Designing a nanobody against a Phycisphaerales anti-sigma factor antagonist

The target was an anti-sigma factor antagonist from Phycisphaerales, possibly a single domain of the full protein. The site comprised a helix near its C-terminus, with the neighbouring strands and loops.

Target sequence: MQMQVIDRPDGLTQIKLIGSLDIGGTGEIDMKFQGAVTSAREHAIVDMTEVDFISSLGMRIFVESAKALKRTDHKLILVGCNANVKTALNHARLEQLMELVDSEEDAMAVLA

Starting nanobody: QVQLVESGGGSVQAGGSLRLSCAASGYTFGRYVMAWFRQAPGKGDERVAVISISKGKINYADSVKGRFTISQDNAKNTVYLQMNSLKPEDTALYYCASYSFDGSYLDSVNWGQGTQVTVSS

Here is the predicted structure of the unmutated complex.
Amino acid sequence: MQMQVIDRPDGLTQIKLIGSLDIGGTGEIDMKFQGAVTSAREHAIVDMTEVDFISSLGMRIFVESAKALKRTDHKLILVGCNANVKTALNHARLEQLMELVDSEEDAMAVLA
Amino acid sequence: QVQLVESGGGSVQAGGSLRLSCAASGYTFGRYVMAWFRQAPGKGDERVAVISISKGKINYADSVKGRFTISQDNAKNTVYLQMNSLKPEDTALYYCASYSFDGSYLDSVNWGQGTQVTVSS
């Protein structure tokens, strides 16, 4: 699992995840991911287009981040989840805590 | 290249109204997200309103919801911000931004120079 912090010209937080959010992969990026999301005090966009799989532990990281962001009226937005990842998130009812969108244009459309 | 020109700023008393315009050139209808930002003295930038021109979706910051209205005139490539019930806290440099996308990814953000809004009590 790799994590890249992407510089944006508009100040939004953007993170790209590459690989599998299984137990091992989630453990590799957990603290770095939470630090990047919570320290920015801004909406967070997560590029999921190269994420193959998500475990319950991976979902917990997103739940914790979404709750932390909500304390400052900010959103967690997941972009480009594949069908398997989207199904897992929907089965866990996580679409109520975060925004699932297909593109960065759609991500911008839900922000304000 | 996208060029943005804001207008409509000025000084008003609290409770007043202003309408800001953001005229854009160099882009085609239906592919952009437009946003209004403001920068108050001694504070960071705040995104106050967003419109997806292609999808017709609109969102506001909680601080302006119910008082500000973003709208568009695609024939004129212009986005408006109607600001009602203005408060001294709304005093800021207001500027617009245009987002361009390459497929699913952000390609660029183009900024206007801004128009000053001053609200006196």

All structures and binding effects here were computed, not measured. Numbering runs sequentially along each chain rather than following an antibody scheme. Mutations were always in the nanobody, and each variant was built on and compared with the running best, initially the starting design.

The first variant changed serine 104 to isoleucine, tyrosine 105 to leucine and leucine 106 to histidine, all in CDR3, and was predicted to bind more tightly. Ile104 kept serine's contact with target Ser103 and its backbone hydrogen bond to target Glu104, while also reaching Thr49. Leu105 rested against the target's Asp47 and Glu104, which tyrosine had only grazed. His106 retained the backbone bond to Glu104 and added further hydrogen bonding and packing there. No single mutation could take the credit, and all three were carried forward.

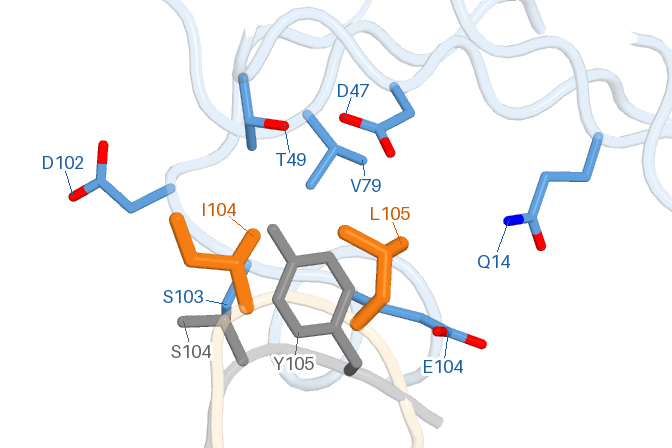
Serine 104 to isoleucine and tyrosine 105 to leucine near target Asp47, Thr49, Ser103 and Glu104, with old side chains gray, new ones orange and target residues blue. These views use one predicted model apiece and draw its polar contacts as dashes; the text follows the consensus of the predictions, so the two can differ.

Mutating isoleucine 104 to phenylalanine was predicted to impair binding. The ring preserved the backbone bond and the contact with target Thr49 but lost target Ser103, suggesting that a flat aromatic fitted less well than a compact branched chain.

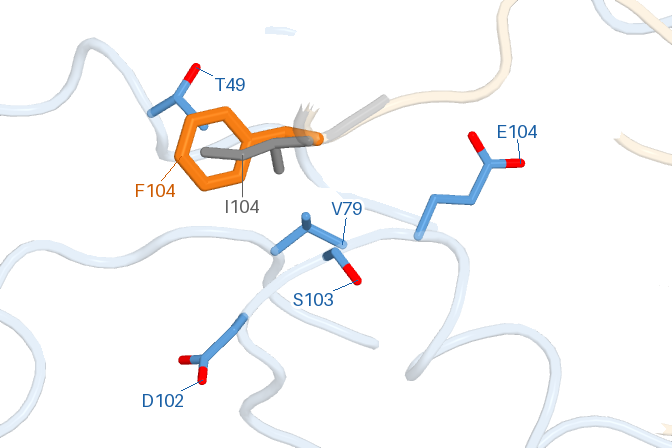
Isoleucine 104 to phenylalanine beside target Thr49, Ser103 and Glu104.

Next came glycine 103 to serine, isoleucine 104 to serine and histidine 106 to leucine, a CDR3 combination that came out far behind in the prediction. No reliable complex emerged. Gly103 had made no lasting contact, whereas the other two mutations removed side chains that had engaged the target's Thr49, Ser103 and Glu104.

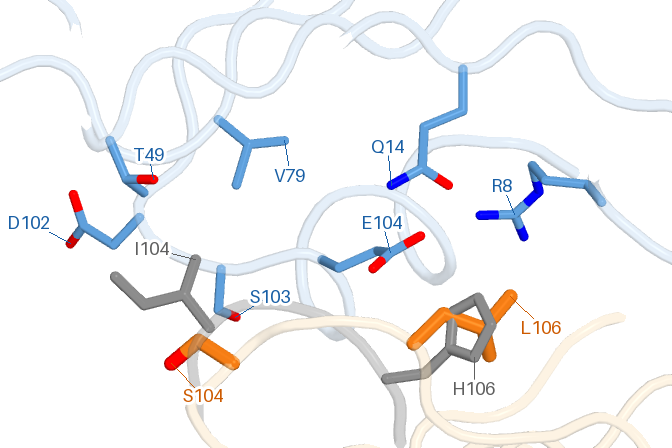
Isoleucine 104 to serine and histidine 106 to leucine near target Thr49, Ser103 and Glu104.

On its own, isoleucine 104 to serine was expected to reduce affinity sharply, again leaving the binding mode uncertain. This mutation was therefore enough to cause such a loss, perhaps by giving up nonpolar packing against target Thr49. The starting design had docked with serine here, so the need for isoleucine apparently depended on the neighbouring mutations.

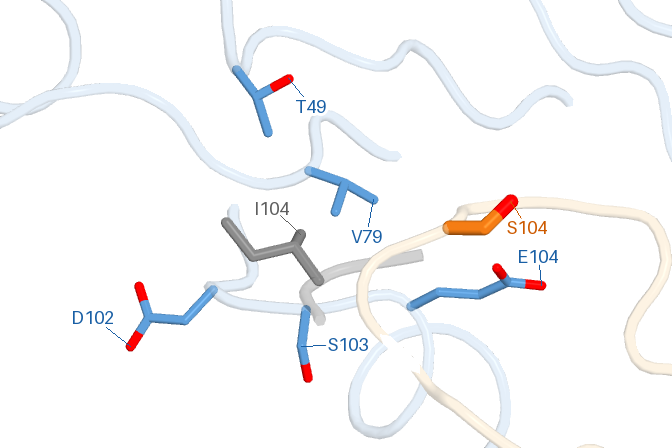
Isoleucine 104 to serine, overlaid on the earlier pose, by target Thr49, Ser103 and Glu104.

Further along CDR3, valine 109 to leucine was predicted to improve binding. Valine had no persistent contact in the running best, while leucine lay against the target's Pro9 and Asp10. Its extra carbon probably bridged the gap to that loop, where the proline ring offered a nonpolar surface. Leu109 joined the running best.

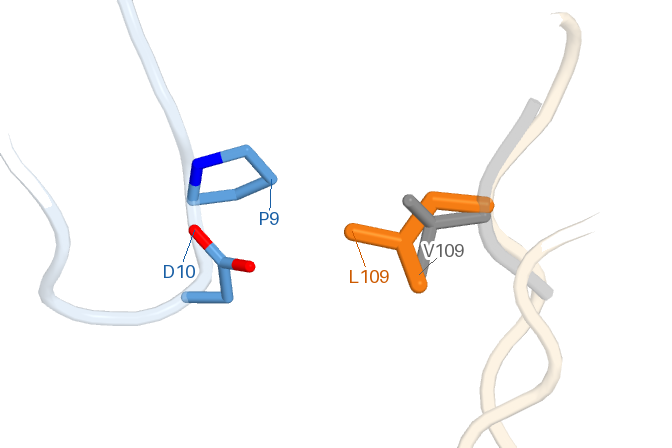
Valine 109 to leucine next to target Pro9 and Asp10.

With isoleucine 104 changed to arginine, the nanobody was predicted to bind far more weakly and could not be placed with confidence. Although target Asp102 and Glu104 were nearby, a long, charged side chain seemed a poor replacement for isoleucine's close fit against target Thr49 and Ser103.

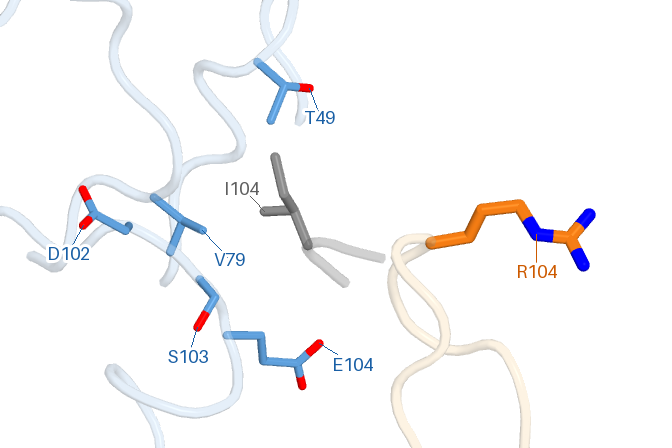
Isoleucine 104 to arginine, overlaid on the earlier pose, near target Thr49, Asp102, Ser103 and Glu104.

Valine 33 to histidine in CDR1, serine 54 to tyrosine in CDR2 and leucine 109 to histidine in CDR3 together came out far behind in the prediction. Val33 had sat against target Glu105 and Met108, Ser54 had hydrogen-bonded to Glu105, and Leu109 had covered target Pro9. Larger rings may have crowded the helix, but with no dependable pose the cause remained open.

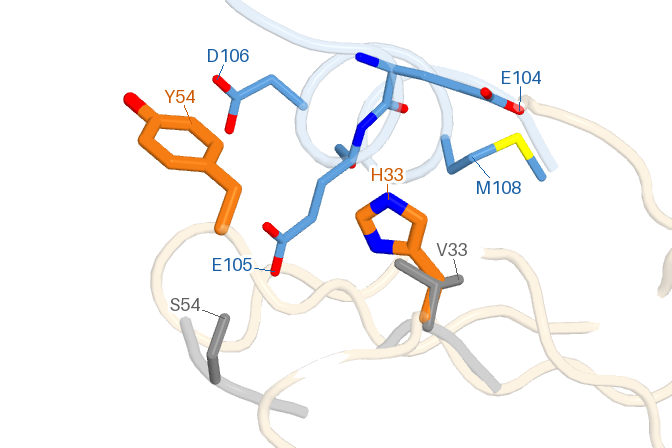
Serine 54 to tyrosine and valine 33 to histidine, overlaid on the earlier pose, by target Glu105, Asp106 and Met108.

Changing leucine 105 to phenylalanine in CDR3 was expected to enhance affinity. In the running best, leucine had touched only target Asp47, whereas phenylalanine spread across the target's Gln14, Ile45, Asp47, Val79 and Glu104. The ring likely filled a partly hydrophobic patch on the strands. The original tyrosine had hardly engaged this area, possibly because of its hydroxyl or its different CDR3 neighbours. Phe105 was kept.

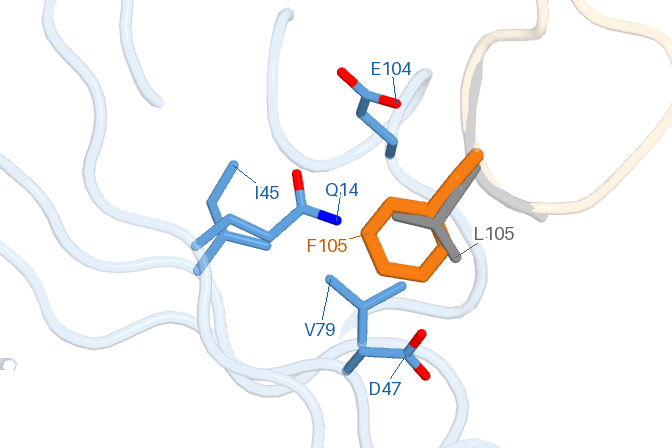
Leucine 105 to phenylalanine among target Gln14, Ile45, Asp47, Val79 and Glu104.

Tyrosine 99 to aspartate, early in CDR3, was predicted to impair binding severely. Tyrosine had hydrogen-bonded to target Asp10 and pressed against both it and Met108, and the variant had no well-defined pose. Aspartate was probably too short to do either job, and it brought negative charge toward an acidic surface.

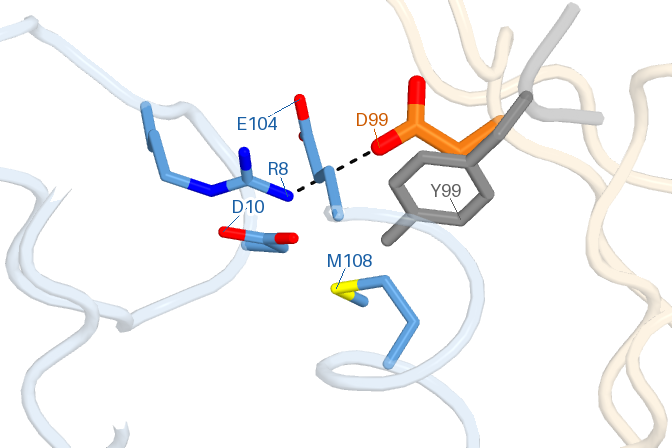
Tyrosine 99 to aspartate near target Arg8, Asp10, Glu104 and Met108.

A variant combining tyrosine 32 to aspartate in CDR1 with lysine 57 to aspartate and asparagine 59 to proline in CDR2 was predicted to bind much more weakly. Tyr32 had only brushed target Glu105, but Lys57 had formed a salt bridge with target Asp106, and Asn59 had hydrogen-bonded to the target backbone at Ala109 and Val110. Charge repulsion or a proline-distorted strand could each explain why no convincing complex formed.

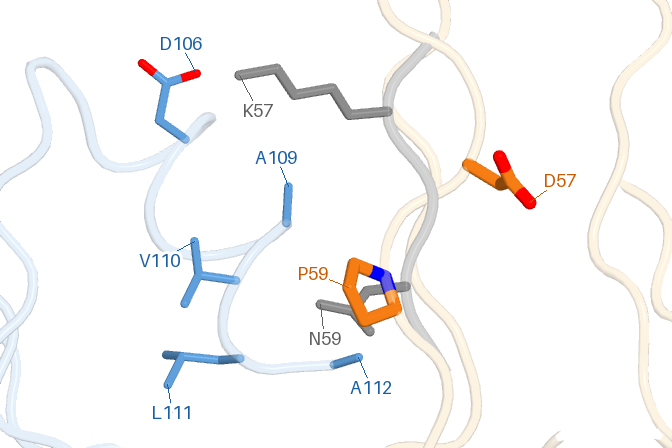
Asparagine 59 to proline and lysine 57 to aspartate, overlaid on the earlier pose, by target Asp106, Ala109, Val110 and Ala112.

Asparagine 59 to valine left predicted binding about the same. Valine gave up the hydrogen bonds to the target backbone, stayed against Ala109 and Ala112, and picked up Leu111. Nonpolar packing seemingly made up for the lost polar contacts, and the running best retained Asn59.

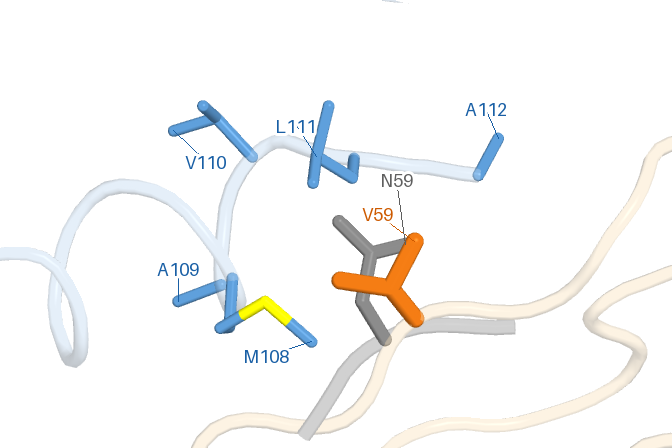
Asparagine 59 to valine beside target Ala109, Val110, Leu111 and Ala112.

Arginine 31 to glycine in CDR1, lysine 57 to leucine in CDR2 and phenylalanine 101 to arginine in CDR3 were jointly expected to reduce affinity greatly. The mutations removed salt bridges from Arg31 to target Glu105 and from Lys57 to target Asp106, along with a ring that had lain on target Glu104 and Glu105. The new arginine evidently did not compensate, though the uncertain pose and combined changes prevented assigning blame.

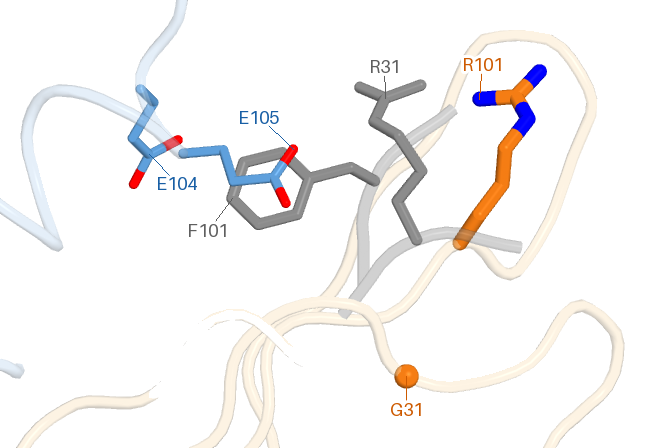
Phenylalanine 101 to arginine and arginine 31 to glycine, overlaid on the earlier pose, near target Glu104 and Glu105.

When tyrosine 99 was mutated to glutamine, the variant came out far behind in the prediction, with no trustworthy binding mode. Glutamine is neutral and can hydrogen-bond, so charge alone was unlikely to explain the aspartate result. Both outcomes pointed to a need for tyrosine's ring and reach between target Asp10 and Met108.

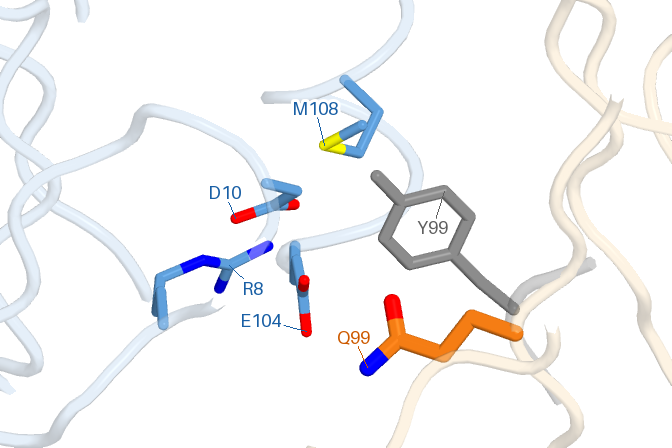
Tyrosine 99 to glutamine, overlaid on the earlier pose, near target Asp10 and Met108.

Isoleucine 104 to threonine was predicted to bind far more weakly, and its placement was unresolved. Threonine shares isoleucine's branching but is shorter and polar, which suggested that the contact with target Thr49 and Ser103 needed hydrophobic bulk as well as shape.

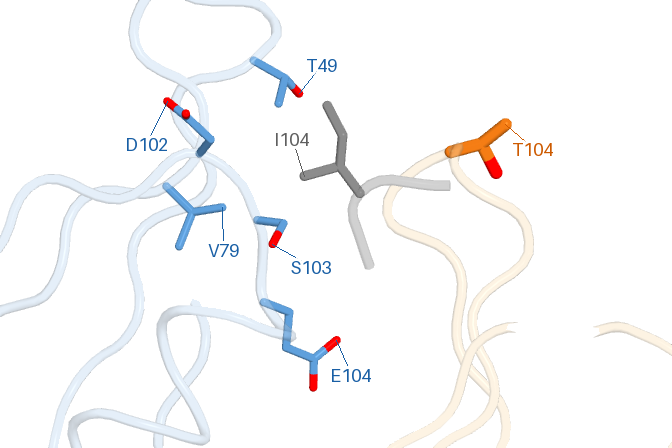
Isoleucine 104 to threonine, overlaid on the earlier pose, by target Thr49, Ser103 and Glu104.

Replacing phenylalanine 105 with histidine was predicted to impair binding heavily. Histidine held no stable contact with the target, and the nanobody shifted, losing contacts from its Val33 and Ser52 to target Glu105 and from its Val50 to target Met108. A smaller, polar ring presumably could not anchor the loop on the target's Ile45 and Val79.

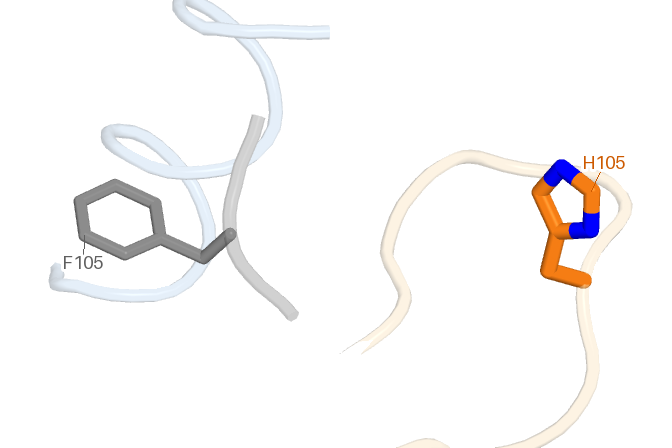
Phenylalanine 105 to histidine, with the old binder overlaid on the new pose and no target residue near enough to draw.

Leucine 109 to asparagine was expected to reduce affinity. Leucine had packed against target Pro9 and Asp10, while asparagine merely skimmed Pro9. The nanobody's framework Arg47 also lost its hydrogen bond to the Asp10 backbone, and its Val50 lost target Met108. With the sizes so similar, the polar amide was the likely problem.

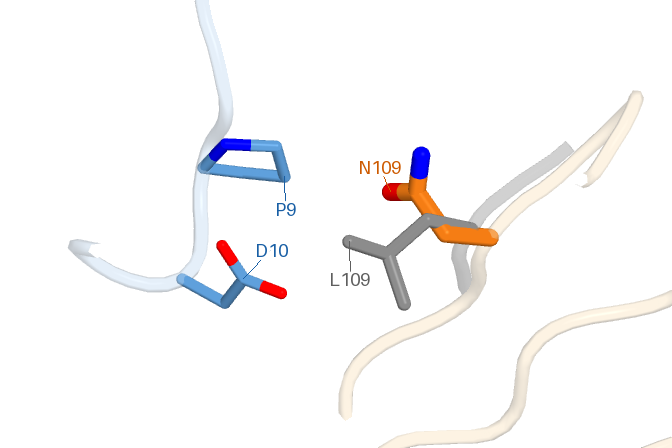
Leucine 109 to asparagine next to target Pro9 and Asp10.

The best design overall was the variant that introduced Phe105, and it was predicted to bind far more tightly than the start, with a confidently modelled interface. It differed only in CDR3, carrying Ile104, Phe105, His106 and Leu109.

Final nanobody: QVQLVESGGGSVQAGGSLRLSCAASGYTFGRYVMAWFRQAPGKGDERVAVISISKGKINYADSVKGRFTISQDNAKNTVYLQMNSLKPEDTALYYCASYSFDGIFHDSLNWGQGTQVTVSS

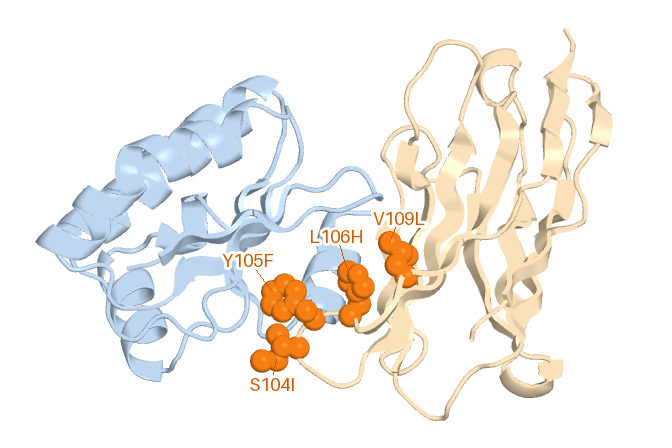
The final complex, with the target pale blue, the nanobody pale orange and side chains that differ from the start as orange spheres.

Against this target, the predictions favored well-fitted hydrophobic side chains in CDR3: isoleucine at 104 against target Thr49 and Ser103, phenylalanine at 105 over target Ile45 and Val79, and leucine at 109 on target Pro9. They also favored tyrosine at 99, spanning target Asp10 and Met108. Position 59 accepted either asparagine or valine.

Around those anchors, the preferred model met the acidic helix with polar and positive groups: the nanobody's His106 at Glu104, its Arg31, Ser52 and Ser54 at Glu105, and its Lys55 and Lys57 at Asp106. The nanobody's Val33 and Phe101 added packing, although none of these supporting residues was tested alone. The predictions argued against polar or charged replacements at 104, 105 and 109, phenylalanine at 104, and shorter polar residues at 99. Less conclusively, they also disfavored removing the positive charges facing the helix.